Student: The target is an ArnR1-like winged helix-turn-helix domain-containing protein from Candidatus Marsarchaeota group 2. Its site mixes greasy helical surfaces with charged side chains and exposed backbone. How can a 91-residue minibinder cover the grease while satisfying the polar groups?

The target sequence is: MERQRFDFLNLSVRGLVVLLMTKKKGYICTQDVRKLYSLHKRSKRSAGFLVNMVENGHLKRVARDRYVLTPKAELAIDLLMKRLQLLTQQEIDGKVPQMVTV

The starting binder is: DEEEDEDEFERLLLGVEDDEERGGESSKLRTFERMFELVQRKVKKVKKAVKKAAKDSKESRKKVKKILKILARLLKKFFNKLEKFMDKVLQ

Predicted starting complex, target first:
């Protein structure tokens, strides 16, 4: 199960950044990926990254050069963010973080 | 060893801060990659330690608690800096 989805233990930072940017912006396009990865303005690699993310079930193409999070990816990111909030609060309170249950 | 990983993480974190102005985003992303690899390594160690501690002494559980606090600190710093990086890219 964890190997098939959004186990942040197995995400690359490049994939993670694309997903987080998509969540933050509401959508992502090839220009955003080129900016994030510092790619040449005519690079075709940005489209390949987004297509791969669609094939892996992380993104859904909703229009020409516009991609959004799948519901599965959005849920996984929401859970990740809530886990990070809990870790921050538990560290402040002196409690043991419960990262191992994710 | 674990202390060396924490020292390397802090060095990388400072490198991201120093390169804040007009720095190459590709260099920062590579630095985030190294930082995240150290975090992932620590999480795997924690998972193994928790599994072992479920059958072991109070001392093992105490060690797990310490490692988890360190991990929480590293994750907080990592995501705080990553958020700032993404904010700058959106500008």
């Amino acid at each position: 199960m964890e190997r098939q989805r959004f186990d942040f233990l197995n995400l690359s930072v490049r994939g993670l950044v694309v997903l987080l940017m998509t969540k933050k912006k509401g959508y992502i396009c090839t220009q955003d990926v080129r900016k994030l990865y510092s790619l040449h303005k005519r690079s075709k690699r940005s489209a390949g990254f987004l297509v791969n993310m669609v094939e892996n079930g992380h993104l859904k193409r909703v229009a020409r050069d516009r991609y959004v999070l799948t519901p599965k990816a959005e849920l996984a990111i929401d859970l990740l963010m809530k886990r990070l909030q809990l870790l921050t609060q538990q560290e402040i309170d002196g409690k043991v973080p419960q990262m191992v249950t994710v | 060893d674990e202390e060396e990983d924490e020292d390397e993480f802090e060095r990388l974190l400072l490198g991201v801060e120093d390169d804040e102005e007009r720095g190459g985003e590709s260099s920062k992303l590579r630095t985030f990659e190294r930082m995240f690899e150290l975090v992932q390594r620590k999480v795997k160690k924690v998972k193994k330690a928790v599994k072992k501690a479920a059958k072991d002494s109070k001392e093992s559980r105490k060690k797990v608690k310490k490692i988890l606090k360190i991990l929480a600190r590293l994750l907080k710093k990592f995501f705080n800096k990553l958020e700032k990086f993404m904010d700058k890219v959106l500008q």

Tutor: We can compare each variant with the incumbent, the best design so far. No experiments stand behind these structures or binding outcomes; all are computed predictions.

Student: How would you characterise the binding outcome of K76R with F78K?

Tutor: Greatly impaired binding is predicted. Binder Lys76 has no steady target contact, while Phe78 grazes target Val13 and Leu16. The variant cannot be placed confidently on the target. A charge beside those nonpolar residues may be costly, though the mutations aren't separated.

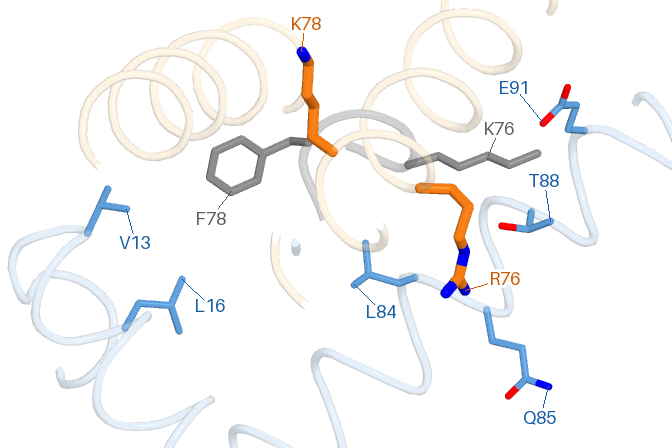
K76R and F78K near target Val13, Leu16, Leu84 and Thr88, with old side chains gray, new ones orange and target residues blue. The close-ups each come from a single predicted structure, whose polar contacts are dashed; the text counts only contacts that most of the models share.

Student: Is binding gained or reduced with K69R and F79L?

Tutor: Gained, by prediction, so both carry forward. On binder helix 3, Arg69 rests against target Glu91, which lysine only brushed. Leu79 gives up phenylalanine's packing against target Leu16, Leu20 and Leu84, barely reaching the last, while binder Val43 gains target Phe8. Arginine plausibly suits its acidic neighbour, but neither mutation earns individual credit.

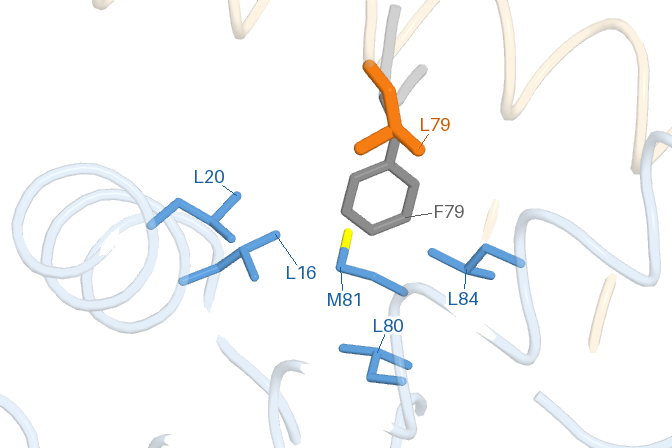
F79L beside target Leu16, Leu20, Met81 and Leu84.

Student: If E25A, V43Q and E83Q were made, would you call the result a stronger or weaker binder?

Tutor: Much weaker in the prediction. Binder Gln43 keeps target Leu9 but loses Phe8, and neutral Gln83 forfeits the salt bridge to target Lys24. Binder position 25 only skims the target before and after. Lost packing and lost charge pairing could both contribute.

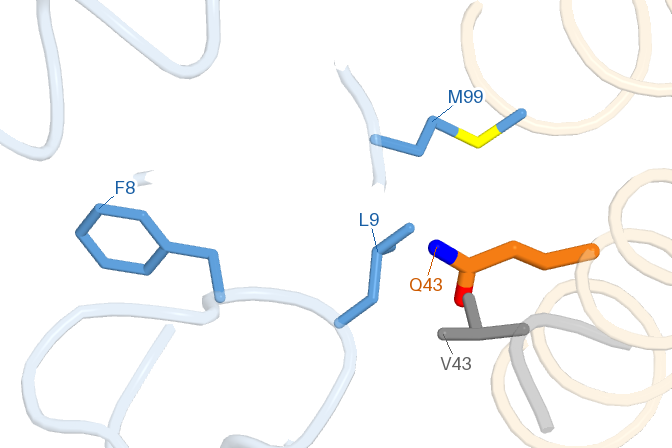
V43Q beside target Phe8, Leu9 and Met99.

Student: Can you tell me whether combining E25A, E33Q and A72I improves or worsens binding?

Tutor: It improves predicted binding, and this becomes the incumbent. Binder Ala25 gains a backbone hydrogen bond with target Ser38. Binder Gln33 trades a salt bridge with target Arg14 for a hydrogen bond to Val13's backbone. Binder Ile72 reaches target Leu84 as well as Leu87, which alanine already met. A larger hydrophobe seems suited to those leucines, but the gain belongs to the set.

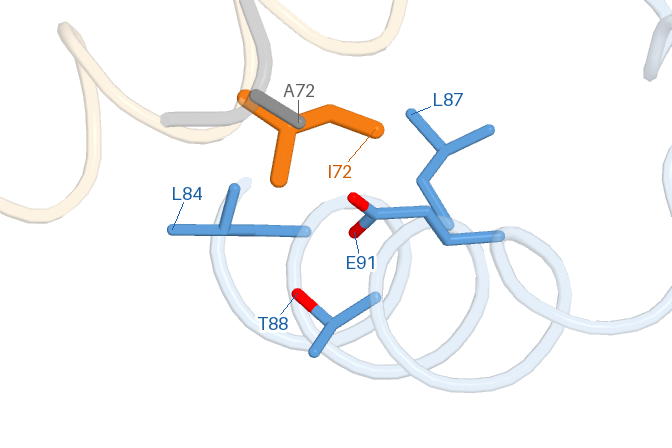
A72I beside target Leu84, Leu87 and Thr88.

Student: Suppose someone swapped in L68G, E83D and L90Q. Would that be an upgrade?

Tutor: No, a predicted downgrade. Binder Leu68 lies against target Leu87 and Pro97, whereas glycine scarcely reaches the proline. Binder Asp83 preserves the salt bridge to target Lys24; Gln90 loses that lysine while keeping target Met21 and Lys25. Reduced hydrophobic coverage may be responsible, and glycine also tends to loosen helices.

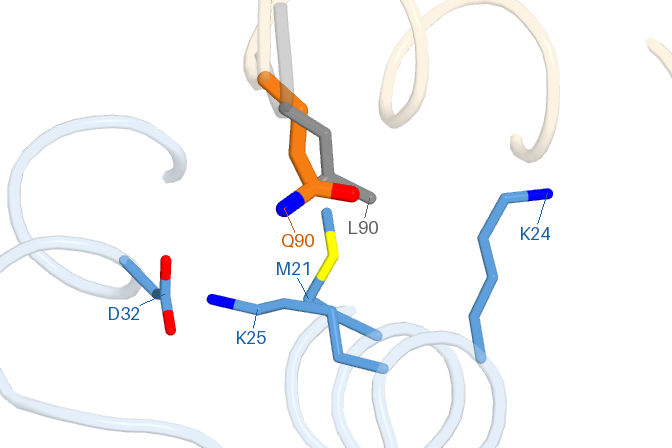
L90Q beside target Met21, Lys24 and Lys25.

Student: Characterise the binding outcome of F78L.

Tutor: Severely impaired, as modelled. In the incumbent, binder Phe78 sits against target Val13 and Leu16; leucine makes no lasting contact. Binder Gln40 also loses its hydrogen bond to target Leu11's backbone. Together with the earlier lysine variant, this suggests that the ring's reach matters as well as its greasiness.

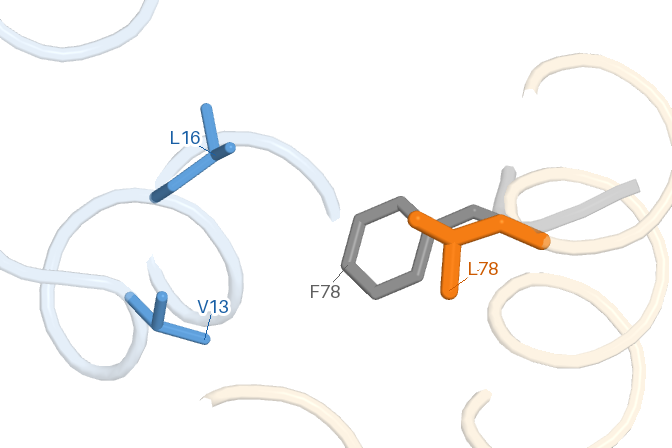
F78L beside target Val13 and Leu16.

Student: Is binding gained or reduced with Q33F?

Tutor: Sharply reduced, by prediction. Binder Gln33, on helix 2, touches target Val13 and hydrogen-bonds to its backbone. With phenylalanine, no reliable bound arrangement emerges. The ring cannot make that bond and may be too bulky here.

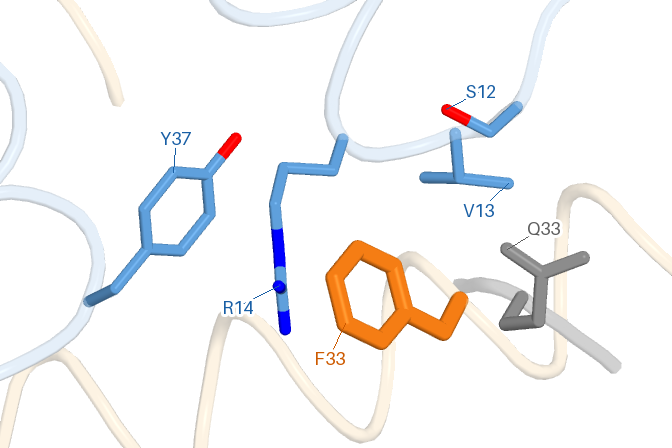
Q33F beside target Ser12, Val13, Arg14 and Tyr37.

Student: Would L29M, K65M and E83D make a stronger or weaker binder?

Tutor: Neither; predicted binding is comparable, so the incumbent stays. Binder Met29 extends beyond target Tyr37 to Val13, Arg14, Val17 and Leu36. Binder Met65 spreads from target Gly94 to Glu91, Lys95 and Val96, and Asp83 retains the salt bridge. Some packing disappears elsewhere, including binder Lys76 against target Leu84. Broader local contact need not mean a better design.

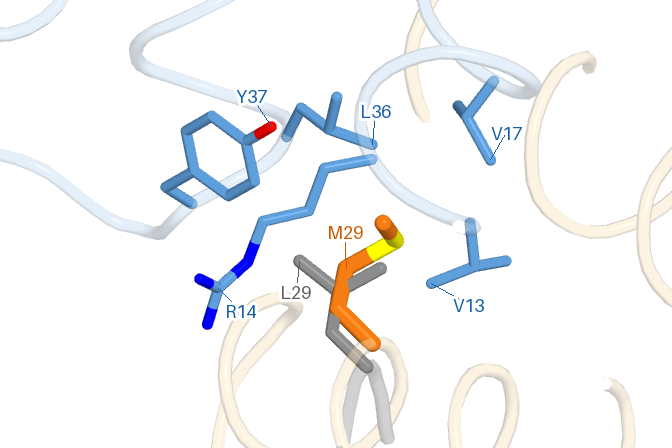
L29M beside target Val13, Arg14, Val17, Leu36 and Tyr37.

Student: Does L75E improve or worsen binding to the target?

Tutor: It worsens modelled binding. Binder Glu75 keeps leucine's contact with target Leu84 and adds a salt bridge to target Arg83, but neighbouring binder Lys76 leaves Leu84 for a hydrogen bond to target Thr88. The new pairing perhaps fails to repay the cost of stripping water from a carboxylate beside a greasy surface.

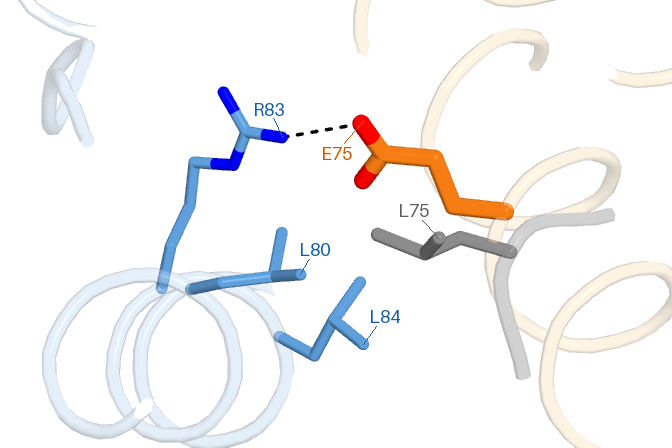
L75E beside target Leu80, Arg83 and Leu84.

Student: Suppose L29I were swapped in. Would that be an upgrade?

Tutor: No, a computed downgrade. Binder residue 29 shifts from target Tyr37 to Arg14, and farther away binder Leu68 loses target Leu87. Isoleucine branches close to the backbone, so it may fit this helical position less well than leucine or methionine.

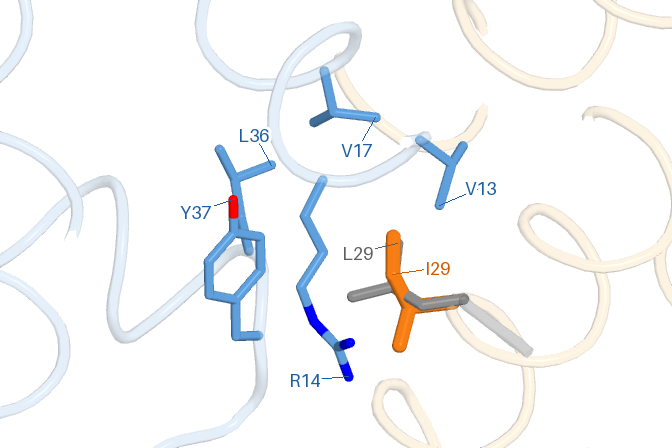
L29I beside target Arg14, Leu36 and Tyr37.

Student: How would you characterise the outcome of F36H?

Tutor: Predicted binding is greatly impaired. Binder Phe36 nestles among target Phe8, Ser12, Val13 and Leu16, while the histidine variant has no dependable placement. This largely nonpolar patch probably suits phenylalanine better than a smaller, polar ring.

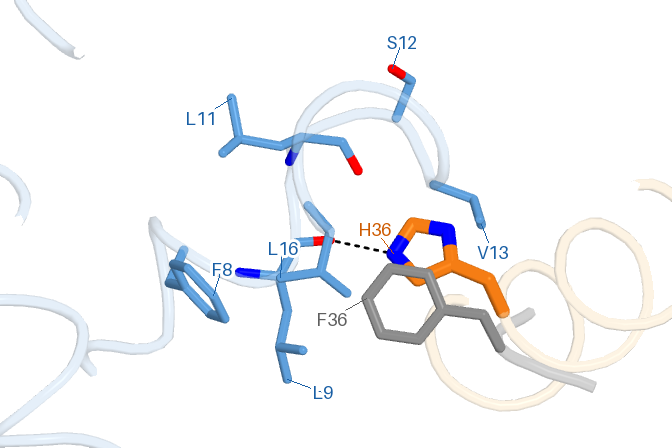
F36H beside target Phe8, Ser12, Val13 and Leu16.

Student: Is binding gained or reduced with V46L, L75W and L82M?

Tutor: Neither; it is predicted to be about unchanged, and none carries forward. Binder Leu46 meets target Met99 as valine did. Binder Trp75 adds target Phe8 and Leu80 to Leu84, while Met82 keeps target Val17 but loses Leu16. Position 75 appears to have room for a large hydrophobe, although gains and losses could be cancelling.

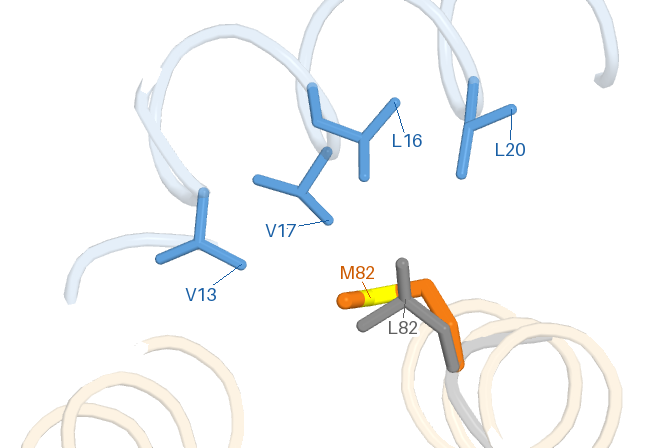
L82M beside target Leu16, Val17 and Leu20.

Student: If A25H, Q33Y and M86F were made, would the binder be stronger or weaker?

Tutor: Far weaker, as predicted. In the incumbent, Ala25 and Gln33 make hydrogen bonds involving backbone, and Met86 covers target Val17, Leu20 and Met21. With rings at all these positions, no convincing complex forms. Tyrosine echoes the Q33F result, but crowding could arise at any of them.

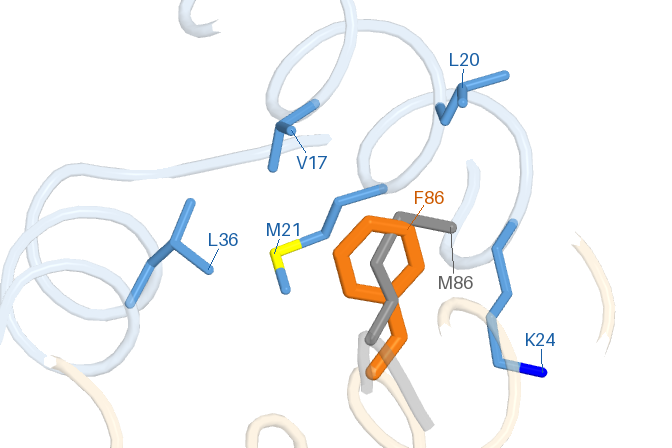
M86F beside target Val17, Leu20 and Met21.

Student: Can you tell me whether Q40K improves or worsens binding?

Tutor: It improves computed binding and joins the incumbent. Like glutamine, binder Lys40 leans on target Leu9 and hydrogen-bonds to the backbone of Leu9 and Leu11. Elsewhere, binder Phe36 exchanges target Phe8 for Leu11, binder Phe85 gains target Val17, and binder Ala25 loses its hydrogen bond. A charged amine may suit the backbone carbonyls better, but the contacts alone don't explain the gain.

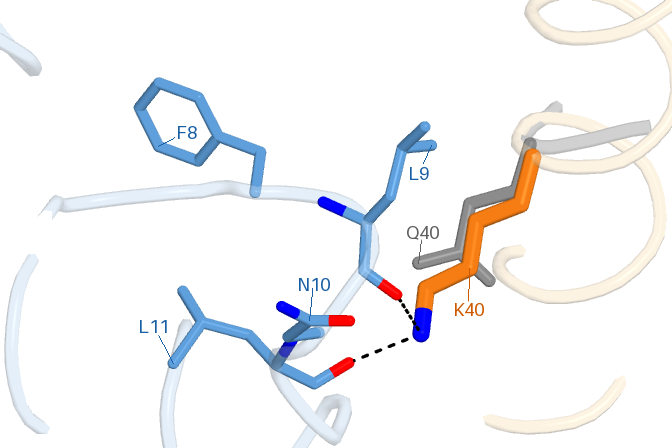
Q40K beside target Phe8, Leu9, Asn10 and Leu11.

Student: Suppose someone swapped in V43Q alone. Would that be an upgrade?

Tutor: No, a large predicted downgrade. Binder Val43 touches target Leu9 and Val102, whereas glutamine finds no stable partner, and binder Phe36 loses target Leu11 and Ser12. Both variants containing V43Q fare badly, which suggests that a polar amide is poorly matched to this hydrophobic spot.

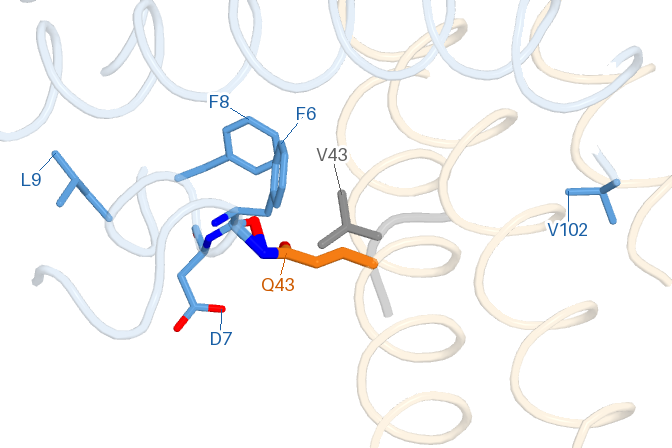
V43Q beside target Phe8, Leu9 and Val102.

Student: Characterise the binding outcome of L68N.

Tutor: Impaired binding is expected. Binder Leu68 spans target Leu87 and Pro97; asparagine merely brushes Leu87. As with the glycine variant, the likely problem is a lack of nonpolar bulk between the target's helix and loop.

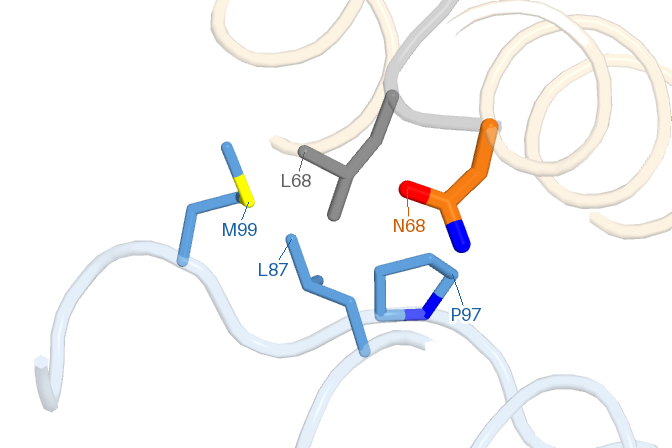
L68N beside target Leu87, Pro97 and Met99.

Student: Which design is best overall?

Tutor: The one carrying E25A, E33Q, Q40K, K69R, A72I and F79L. It is predicted to bind far better than the start, with a confidently modelled interface.

Its sequence is: DEEEDEDEFERLLLGVEDDEERGGASSKLRTFQRMFELVKRKVKKVKKAVKKAAKDSKESRKKVKKILRILIRLLKKFLNKLEKFMDKVLQ

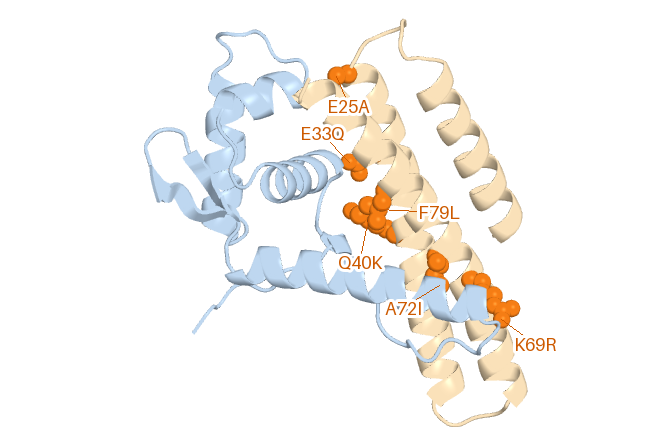
The whole final complex, with the target pale blue, the binder pale orange and side chains that differ from the start as orange spheres.

Student: So what does this target want from a binder?

Tutor: The predictions favor a broad hydrophobic face with well-placed polar groups. On binder helix 2, that means Phe36 against target Val13 and Leu16, a compact nonpolar Val43 against target Leu9, and Leu29 by target Tyr37. Binder Gln33 and Lys40 supply slender hydrogen-bond donors to the target's backbone.

On binder helix 3, they favor aromatic Phe78 against target Leu16, and hydrophobes at 68, 72 and 75 over target Leu84 and Leu87. Binder Leu82, Met86, Val89 and Leu90 cover the patch around target Val17 and Met21, while binder Glu83 and Asp87 pair with target Lys24. Those contacts, like Arg69 and Ile72, belong to the best design without being tested singly.

The predictions argue against aromatic rings at binder position 33, isoleucine at 29, shrinking Phe78, and polar replacements at 36, 43, 68 or 75, even when a new salt bridge is on offer.